Side-chain edits in a minibinder designed against MsrA

The target was peptide methionine sulfoxide reductase MsrA, an enzyme that repairs oxidized methionine. The binder was a 69-residue minibinder. All structures and binding effects described here were computed, and none was measured.

Target sequence: MNLVTADTIPSNPSHAVFGGGCFWCMEAIFRNQPGVISVISGFAGGTTKKPSYKEVCTGQTGHAEVIQITYDPKKVSYTQLLSLFWRAHDPTTLNRQGADQGPQYRSIILTTSSEQMTEAQASKKKLEAELNKSITTEIKPLITFTPADKEHQDYYFNNQQAPYCRAVIAPKLKKLSLE

Starting binder sequence: QPKLKIEFEDDGDSYKVKTDNGNEYTVFPRGFQLFIVDKDYKIVFSSIQPELSEDELRDYILKALEKLQ

Predicted starting complex, target first:
């Protein structure tokens, strides 16, 4: 029997939930960041219970496409994740991201603690001052995160030759130096 | 007036389109949107579309490409 020591006990992970356009793209951006344990694509911010991908695509559920990031707060901070979030998308457009149109593609931060709410609001205000421009990102507490079906998980890495991945995701990863 | 003519190949998840004036495109859906990209995978057209029959889709693609001339 192997002895389990304190050094082998899993860290206490934290969760961050962001929407900023297509969740296939957001997942690809965050998945391999240092300190990130996992990234799950899903839906949040609306009212429809257990929405399907097709229902969300109608733009009628109030949900956004989001990622849930599980991370080790000893290795990466929420402020560092916010910094990448702002670089990862255009937070100045309303209910769209690039060629993806609809409220499901809106910029949104869903907070999992009061500390995250304070940090996200401060980060948004700082960015507005730096850009001298309104940031449309919605910031509100997370109520429910619904994971998308398995076919939507790891989508970029499993489907790099798909036209959407070649046209939209790969160029964004290159621009962010994450290729 | 001359009409654009296209060759249309269904590749499962996308369509390959070659025009008689020598241009090549890939047409694919994402959600309820339709995208057209050129040979360099630059988006040249996108729109929100309901599901279309194959004949309706072919006509829609032809009309969209004619606007790009």
């Amino acid at each position: 029997m192997n002895l389990v020591t304190a050094d082998t006990i899993p860290s206490n992970p934290s969760h961050a939930v962001f929407g900023g356009g297509c969740f296939w793209c957001m997942e690809a951006i965050f998945r391999n960041q240092p300190g990130v344990i996992s990234v799950i694509s899903g839906f949040a911010g609306g009212t429809t219970k257990k929405p399907s991908y097709k229902e969300v695509c109608t733009g009628q559920t109030g949900h956004a496409e989001v990622i849930q990031i599980t991370y080790d707060p000893k290795k990466v901070s929420y402020t560092q994740l916010l910094s990448l979030f702002w670089r990862a998308h255009d937070p100045t457009t309303l209910n769209r991201q690039g060629a993806d149109q609809g409220p499901q593609y809106r910029s949104i931060i869903l907070t999992t603690s009061s500390e995250q709410m304070t940090e996200a609001q401060a980060s948004k205000k700082k960015l507005e001052a730096e850009l001298n421009k309104s940031i449309t990102t919605e910031i509100k507490p997370l109520i429910t995160f619904t994971p998308a079906d398995k076919e939507h998980q790891d989508y970029y890495f499993n489907n790099q030759q798909a036209p959407y991945c070649r046209a939209v995701i790969a160029p964004k990863l290159k621009k962010l130096s994450l290729e | 007036q001359p009409k654009l003519k296209i060759e249309f190949e269904d590749d499962g998840d996308s369509y390959k389109v070659k025009t008689d004036n020598g241009n090549e495109y890939t047409v694919f859906p994402r959600g309820f949107q339709l995208f057209i990209v050129d040979k360099d995978y630059k988006i040249v057209f996108s729109s929100i579309q309901p599901e279309l029959s194959e004949d309706e889709l072919r006509d829609y693609i032809l009309k969209a490409l004619e606007k790009l001339q």

The site on MsrA included C22 and W24, a helical patch from Y53 to T58, a loop from A99 to Y105, and a helical stretch from P163 to V168. The starting binder met it mainly with strand residues, along with F32, Y41 and E51 from its loops. Each mutant was made from, and compared with, the running best, which was initially the starting design.

The first mutant combined R30Q with Y41T and ranked far worse. Binder R30 had lain against target C22, W24 and Y164, hydrogen-bonded to Y53 and Y105, and formed a salt bridge with E65. Binder Y41 had covered target P163, R166 and A167. Both replacements were smaller, but the mutant could not be placed reliably on the target, and the two effects could not be separated.

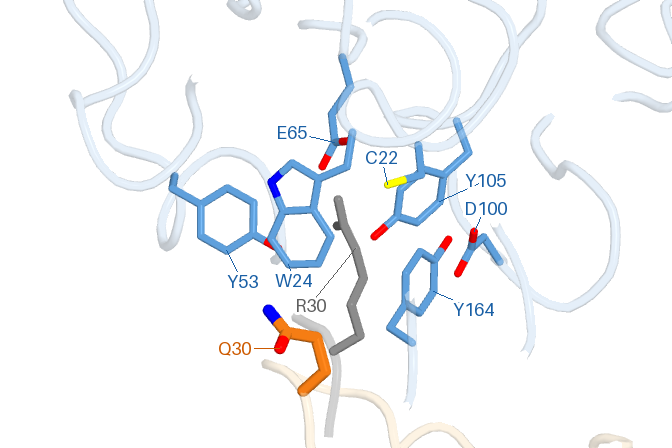
R30Q overlaid on the starting pose near target C22, W24, E65 and Y164, with the old side chain gray, the new one orange and target residues blue. In every panel, a dashed line is a polar contact in that particular model; the discussion ignores those that don't recur across predictions.

Q33G with V37W was predicted to diminish binding greatly. Binder Q33, on a strand, had hydrogen-bonded to the backbone of target A99 and Q101, while binder V37 only grazed target A167. Glycine removed the hydrogen-bonding side chain and tryptophan added considerable bulk. Either could have explained the absence of a dependable complex.

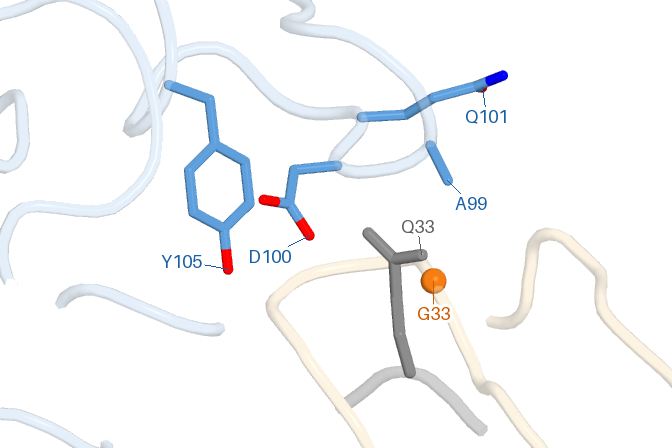
Q33G beside target A99, D100, Q101 and Y105.

When F35Q was paired with E51K, computed binding went down sharply. The ring of binder F35 had rested on target A99 and Y164, and binder E51 had formed a salt bridge with target K54. The mutant thus made a hydrophobic contact polar and reversed a complementary charge, leaving no trustworthy pose and no way to apportion the loss.

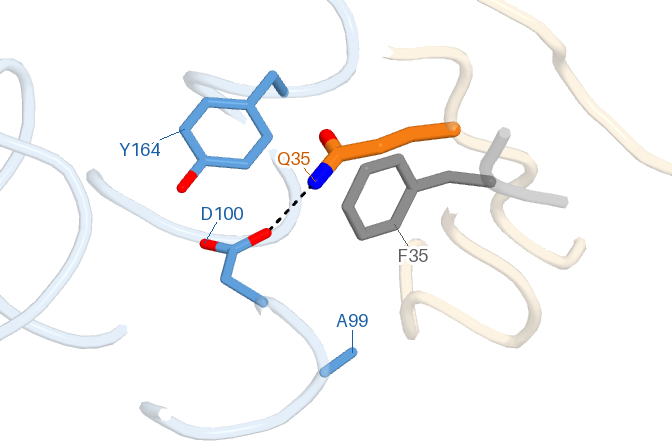
F35Q beside target A99, D100 and Y164.

The mutant carrying F35A and I43L ranked much worse. Alanine removed the binder's ring from target A99 and Y164, whereas binder I43 had only brushed target A99, A167 and V168. The missing ring seemed the likelier cause, although neither edit was isolated and the binding mode was uncertain.

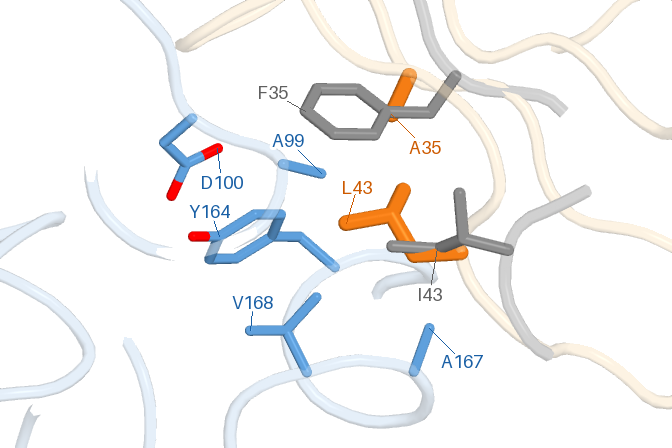
I43L and F35A near target A99, D100, Y164, A167 and V168.

R30H, on its own, was predicted to boost binding. Binder H30, on a strand, kept arginine's contacts with target C22, W24 and Y164 but gave up the hydrogen bonds to Y53 and Y105 and the salt bridge to E65. Those polar links were evidently dispensable, and a compact ring may have fitted among the target's aromatic side chains better than a long, flexible, charged group. This mutant became the running best.

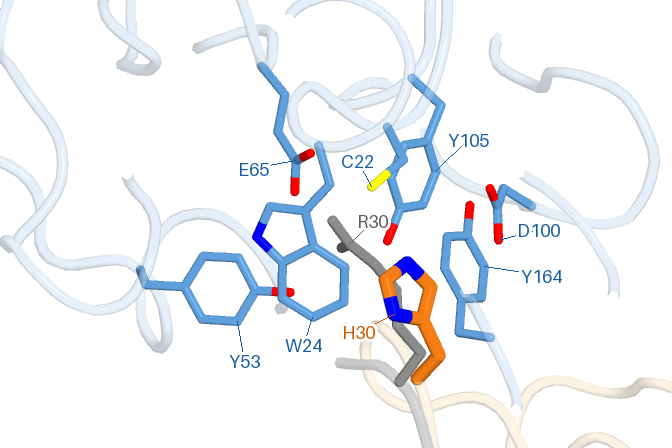
R30H among target C22, W24, Y53, E65, Y105 and Y164.

With F28L, computed binding went down steeply. Binder F28, on the same strand as H30, had lain against target P163 and Y164. Leucine was still hydrophobic, yet gave no reliable complex, suggesting that these two target rings were better matched by a flat aromatic face.

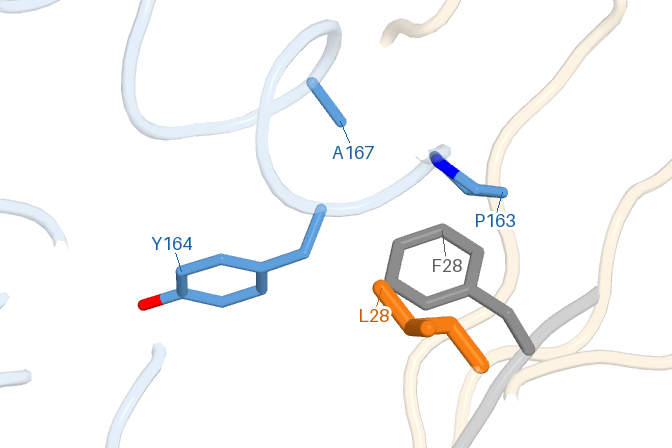
F28L beside target P163, Y164 and A167.

F35H ranked far worse. In the running best, binder F35 sat against target A99. Histidine retained a ring, but a smaller and more polar one that presumably covered this nonpolar spot poorly. The mutant's position on the target was left unresolved.

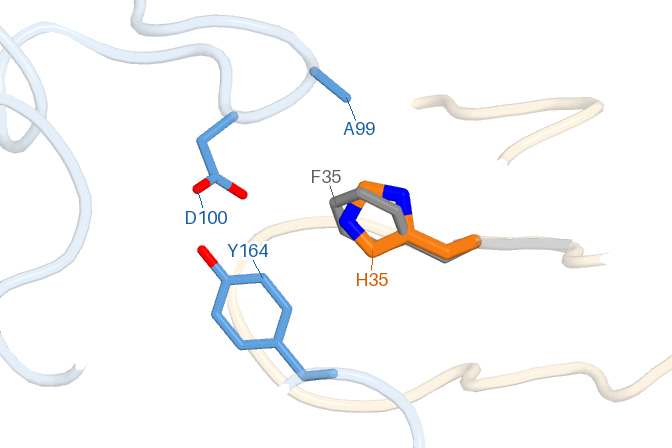
F35H overlaid on the pose of the running best, near target A99, D100 and Y164.

The edit S46H was predicted to diminish binding severely. Binder S46, a strand residue, had made only glancing contact with target A99 and Q101. A rigid ring may have crowded this loop, although there was no credible pose in which to check for a clash.

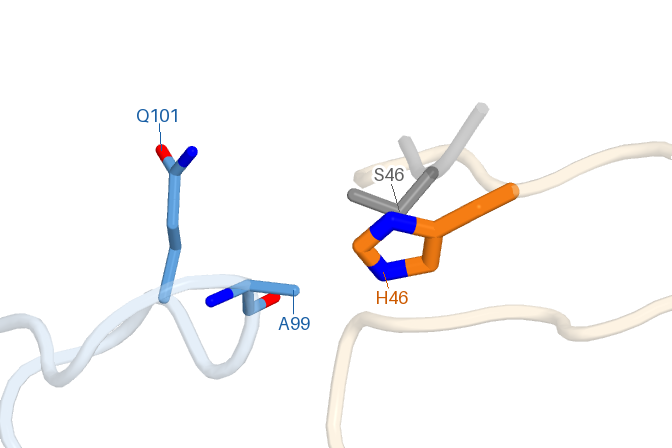
S46H next to target A99 and Q101.

F35Y left computed binding about the same. Binder Y35 preserved the contact with target A99 and added a hydrogen bond to D100. Set beside the histidine result, this suggested that the six-membered aromatic ring mattered most, with the new bond perhaps only repaying the cost of taking the hydroxyl out of water. The running best kept F35.

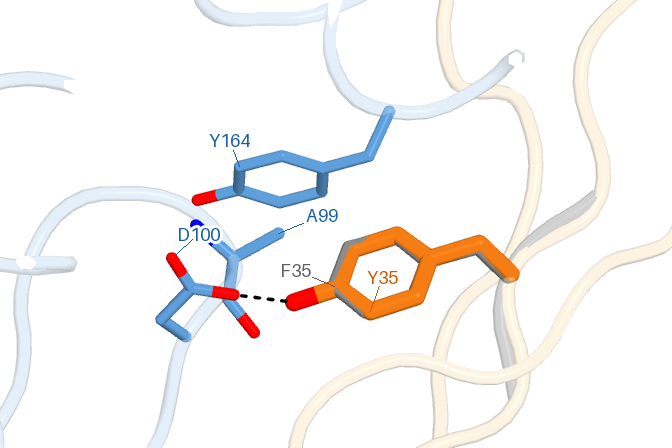
F35Y beside target A99, D100 and Y164.

For H30N, computed binding went down by a wide margin, and no dependable arrangement emerged. Asparagine could mimic some of histidine's hydrogen bonding, but offered less surface to target C22, W24 and Y164. Since both histidine and arginine had been accommodated, binder position 30 appeared to need more reach and contact area than a short amide provided.

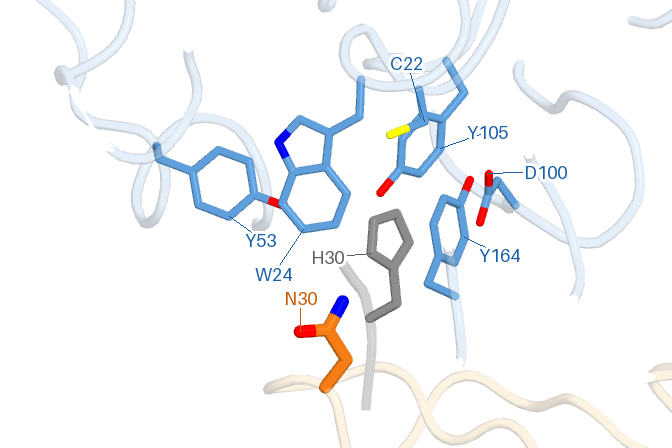
H30N overlaid on the pose of the running best, near target C22, W24, Y105 and Y164.

F32Y together with F35L ranked much worse. Binder F32, in a loop, had leaned on target K54, C57 and T58, and binder F35 on target A99. The added hydroxyl at one position or the lost ring at the other could have been responsible, and the modelled complex was too uncertain to distinguish them.

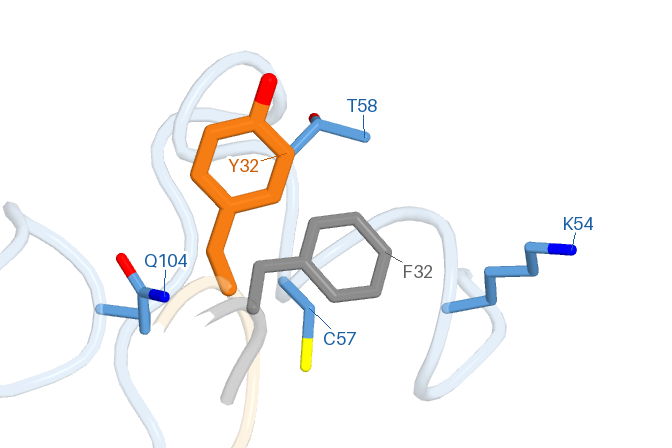
F32Y near target K54, C57, T58 and Q104.

Combining H30Y and F32Y was predicted to diminish binding greatly, again without a reliable pose. Tyrosine may have been too broad for the space binder H30 occupied among target C22, W24 and Y164. However, F32Y was shared with the previous mutant and never tested alone, so it remained an equally possible cause.

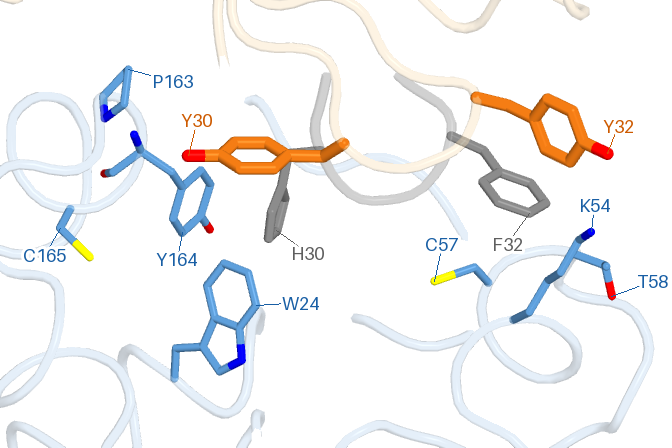
H30Y and F32Y overlaid on the pose of the running best, near target W24, K54, C57, T58 and Y164.

S46K ranked worse. Where serine had hardly reached the target, binder K46 contacted target A99 and hydrogen-bonded to its backbone. These gains did not explain the decline. Both larger residues tried here had lost ground, suggesting that a small side chain suited the position, with flexible lysine more easily accommodated than histidine.

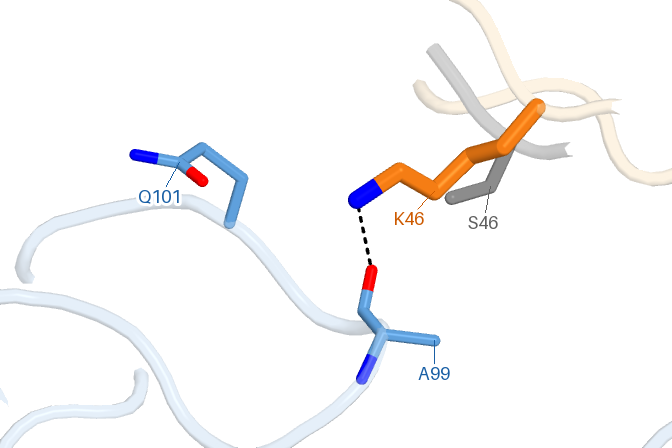
S46K next to target A99 and Q101.

With T26V and F28W, computed binding went down sharply and the binder had no well-defined placement. Binder T26 had touched target P163, and binder F28 both P163 and Y164. Valine roughly preserved threonine's shape, so the larger tryptophan ring was the more plausible cause, although loss of the threonine hydroxyl could not be excluded.

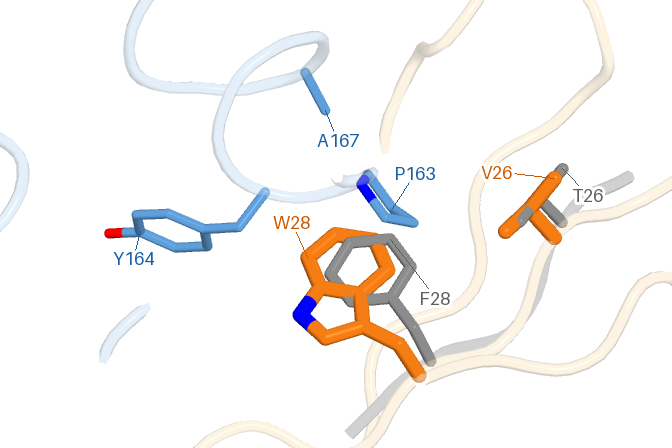
F28W and T26V near target P163, Y164 and A167.

Y41N was predicted to diminish binding. From its loop, binder Y41 had spanned target P163, R166 and A167, whereas N41 reached only A167. The short, polar side chain probably left too much of this helical surface uncovered.

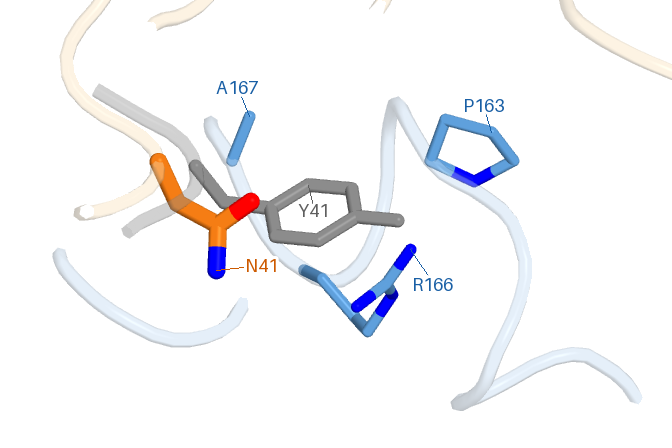
Y41N beside target P163, R166 and A167.

The pair F32R and Y41L ranked about level with the running best. Binder R32 lost the contact with target K54 but stayed against C57 and T58 and hydrogen-bonded to the T58 backbone. Binder L41 lost target P163 but retained R166 and A167, covering more than asparagine had. Neither position strictly required a ring in this combination, although a gain at one might have masked a loss at the other. The edits were not carried forward.

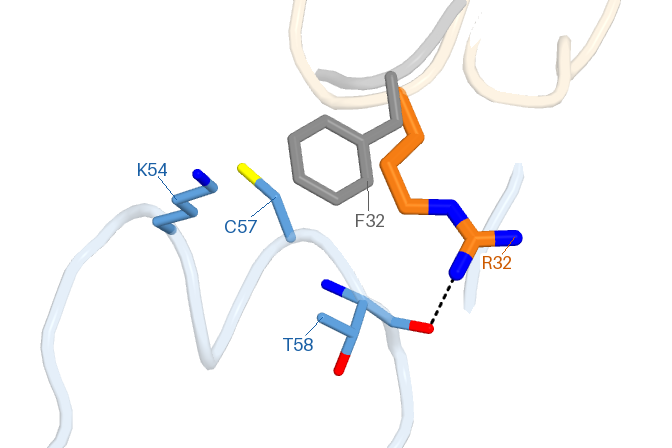
F32R beside target K54, C57 and T58.

When D10K and Q33N were made together, computed binding went up. Binder position 10, on a strand, had no persistent contact with the target as either residue. Binder N33 kept the contact and backbone hydrogen bond with target Q101, while losing glutamine's links to A99 and D100, and binder F35 regained its contact with target Y164. The shorter amide may have let the strand settle more favorably, but an indirect effect of the charge reversal was also possible, so neither edit could be credited alone. Both were carried into the running best.

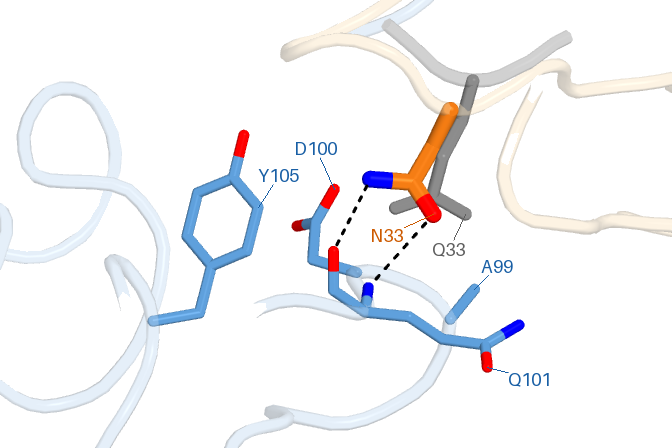
Q33N beside target A99, D100, Q101 and Y105.

E56Q made essentially no difference to computed binding. Binder position 56, in a helix, made no lasting contact with the target before or after the edit, consistent with its charge mattering little to the interface. The running best was unchanged.

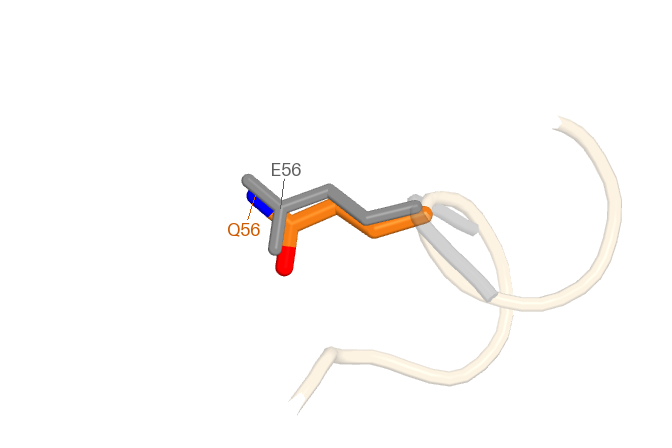
E56Q, with no target residue close enough to be drawn.

The overall best design carried D10K, R30H and Q33N. It ranked far better than the starting design, and its interface was predicted with confidence.

Final binder sequence: QPKLKIEFEKDGDSYKVKTDNGNEYTVFPHGFNLFIVDKDYKIVFSSIQPELSEDELRDYILKALEKLQ

In this model, binder H30 lay among target C22, W24, Y105 and Y164 and hydrogen-bonded to D100. The backbone of binder G31 hydrogen-bonded to target Q104, binder F35 touched target A99, D100 and Y164, and binder I48 rested against target Q101. The starting salt bridge between binder E51 and target K54 was no longer evident.

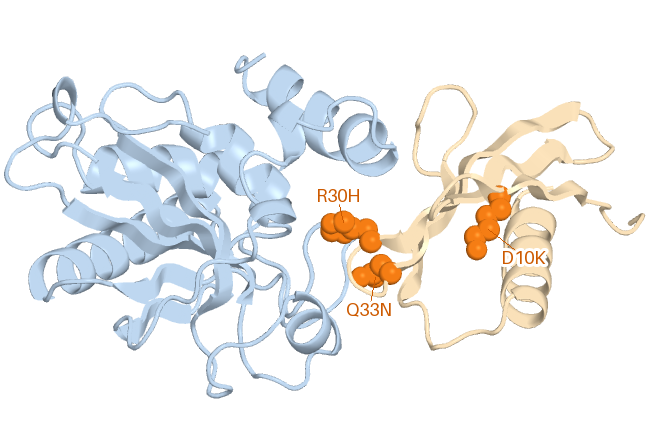
The whole final complex, with the target pale blue, the binder pale orange and side chains that differ from the start as orange spheres.

Overall, the predictions favored a closely fitted set of binder rings around target Y164: histidine at 30, also reaching target C22 and W24; phenylalanine at 28, also meeting target P163; and phenylalanine or tyrosine at 35, over target A99. Asparagine at binder position 33, tested only alongside K10, supplied a hydrogen bond to the target Q101 backbone. The predictions also favored sizeable side chains at binder position 32, against target C57 and T58, and at 41, against target R166 and A167, where phenylalanine and tyrosine, respectively, or the arginine and leucine pair served similarly. They argued against leucine at 28, asparagine at 30 or 41, histidine at 35, and enlarging S46. Extra hydrogen bonds did not by themselves improve predicted binding, and side-chain size and shape appeared to be the better guide at this site.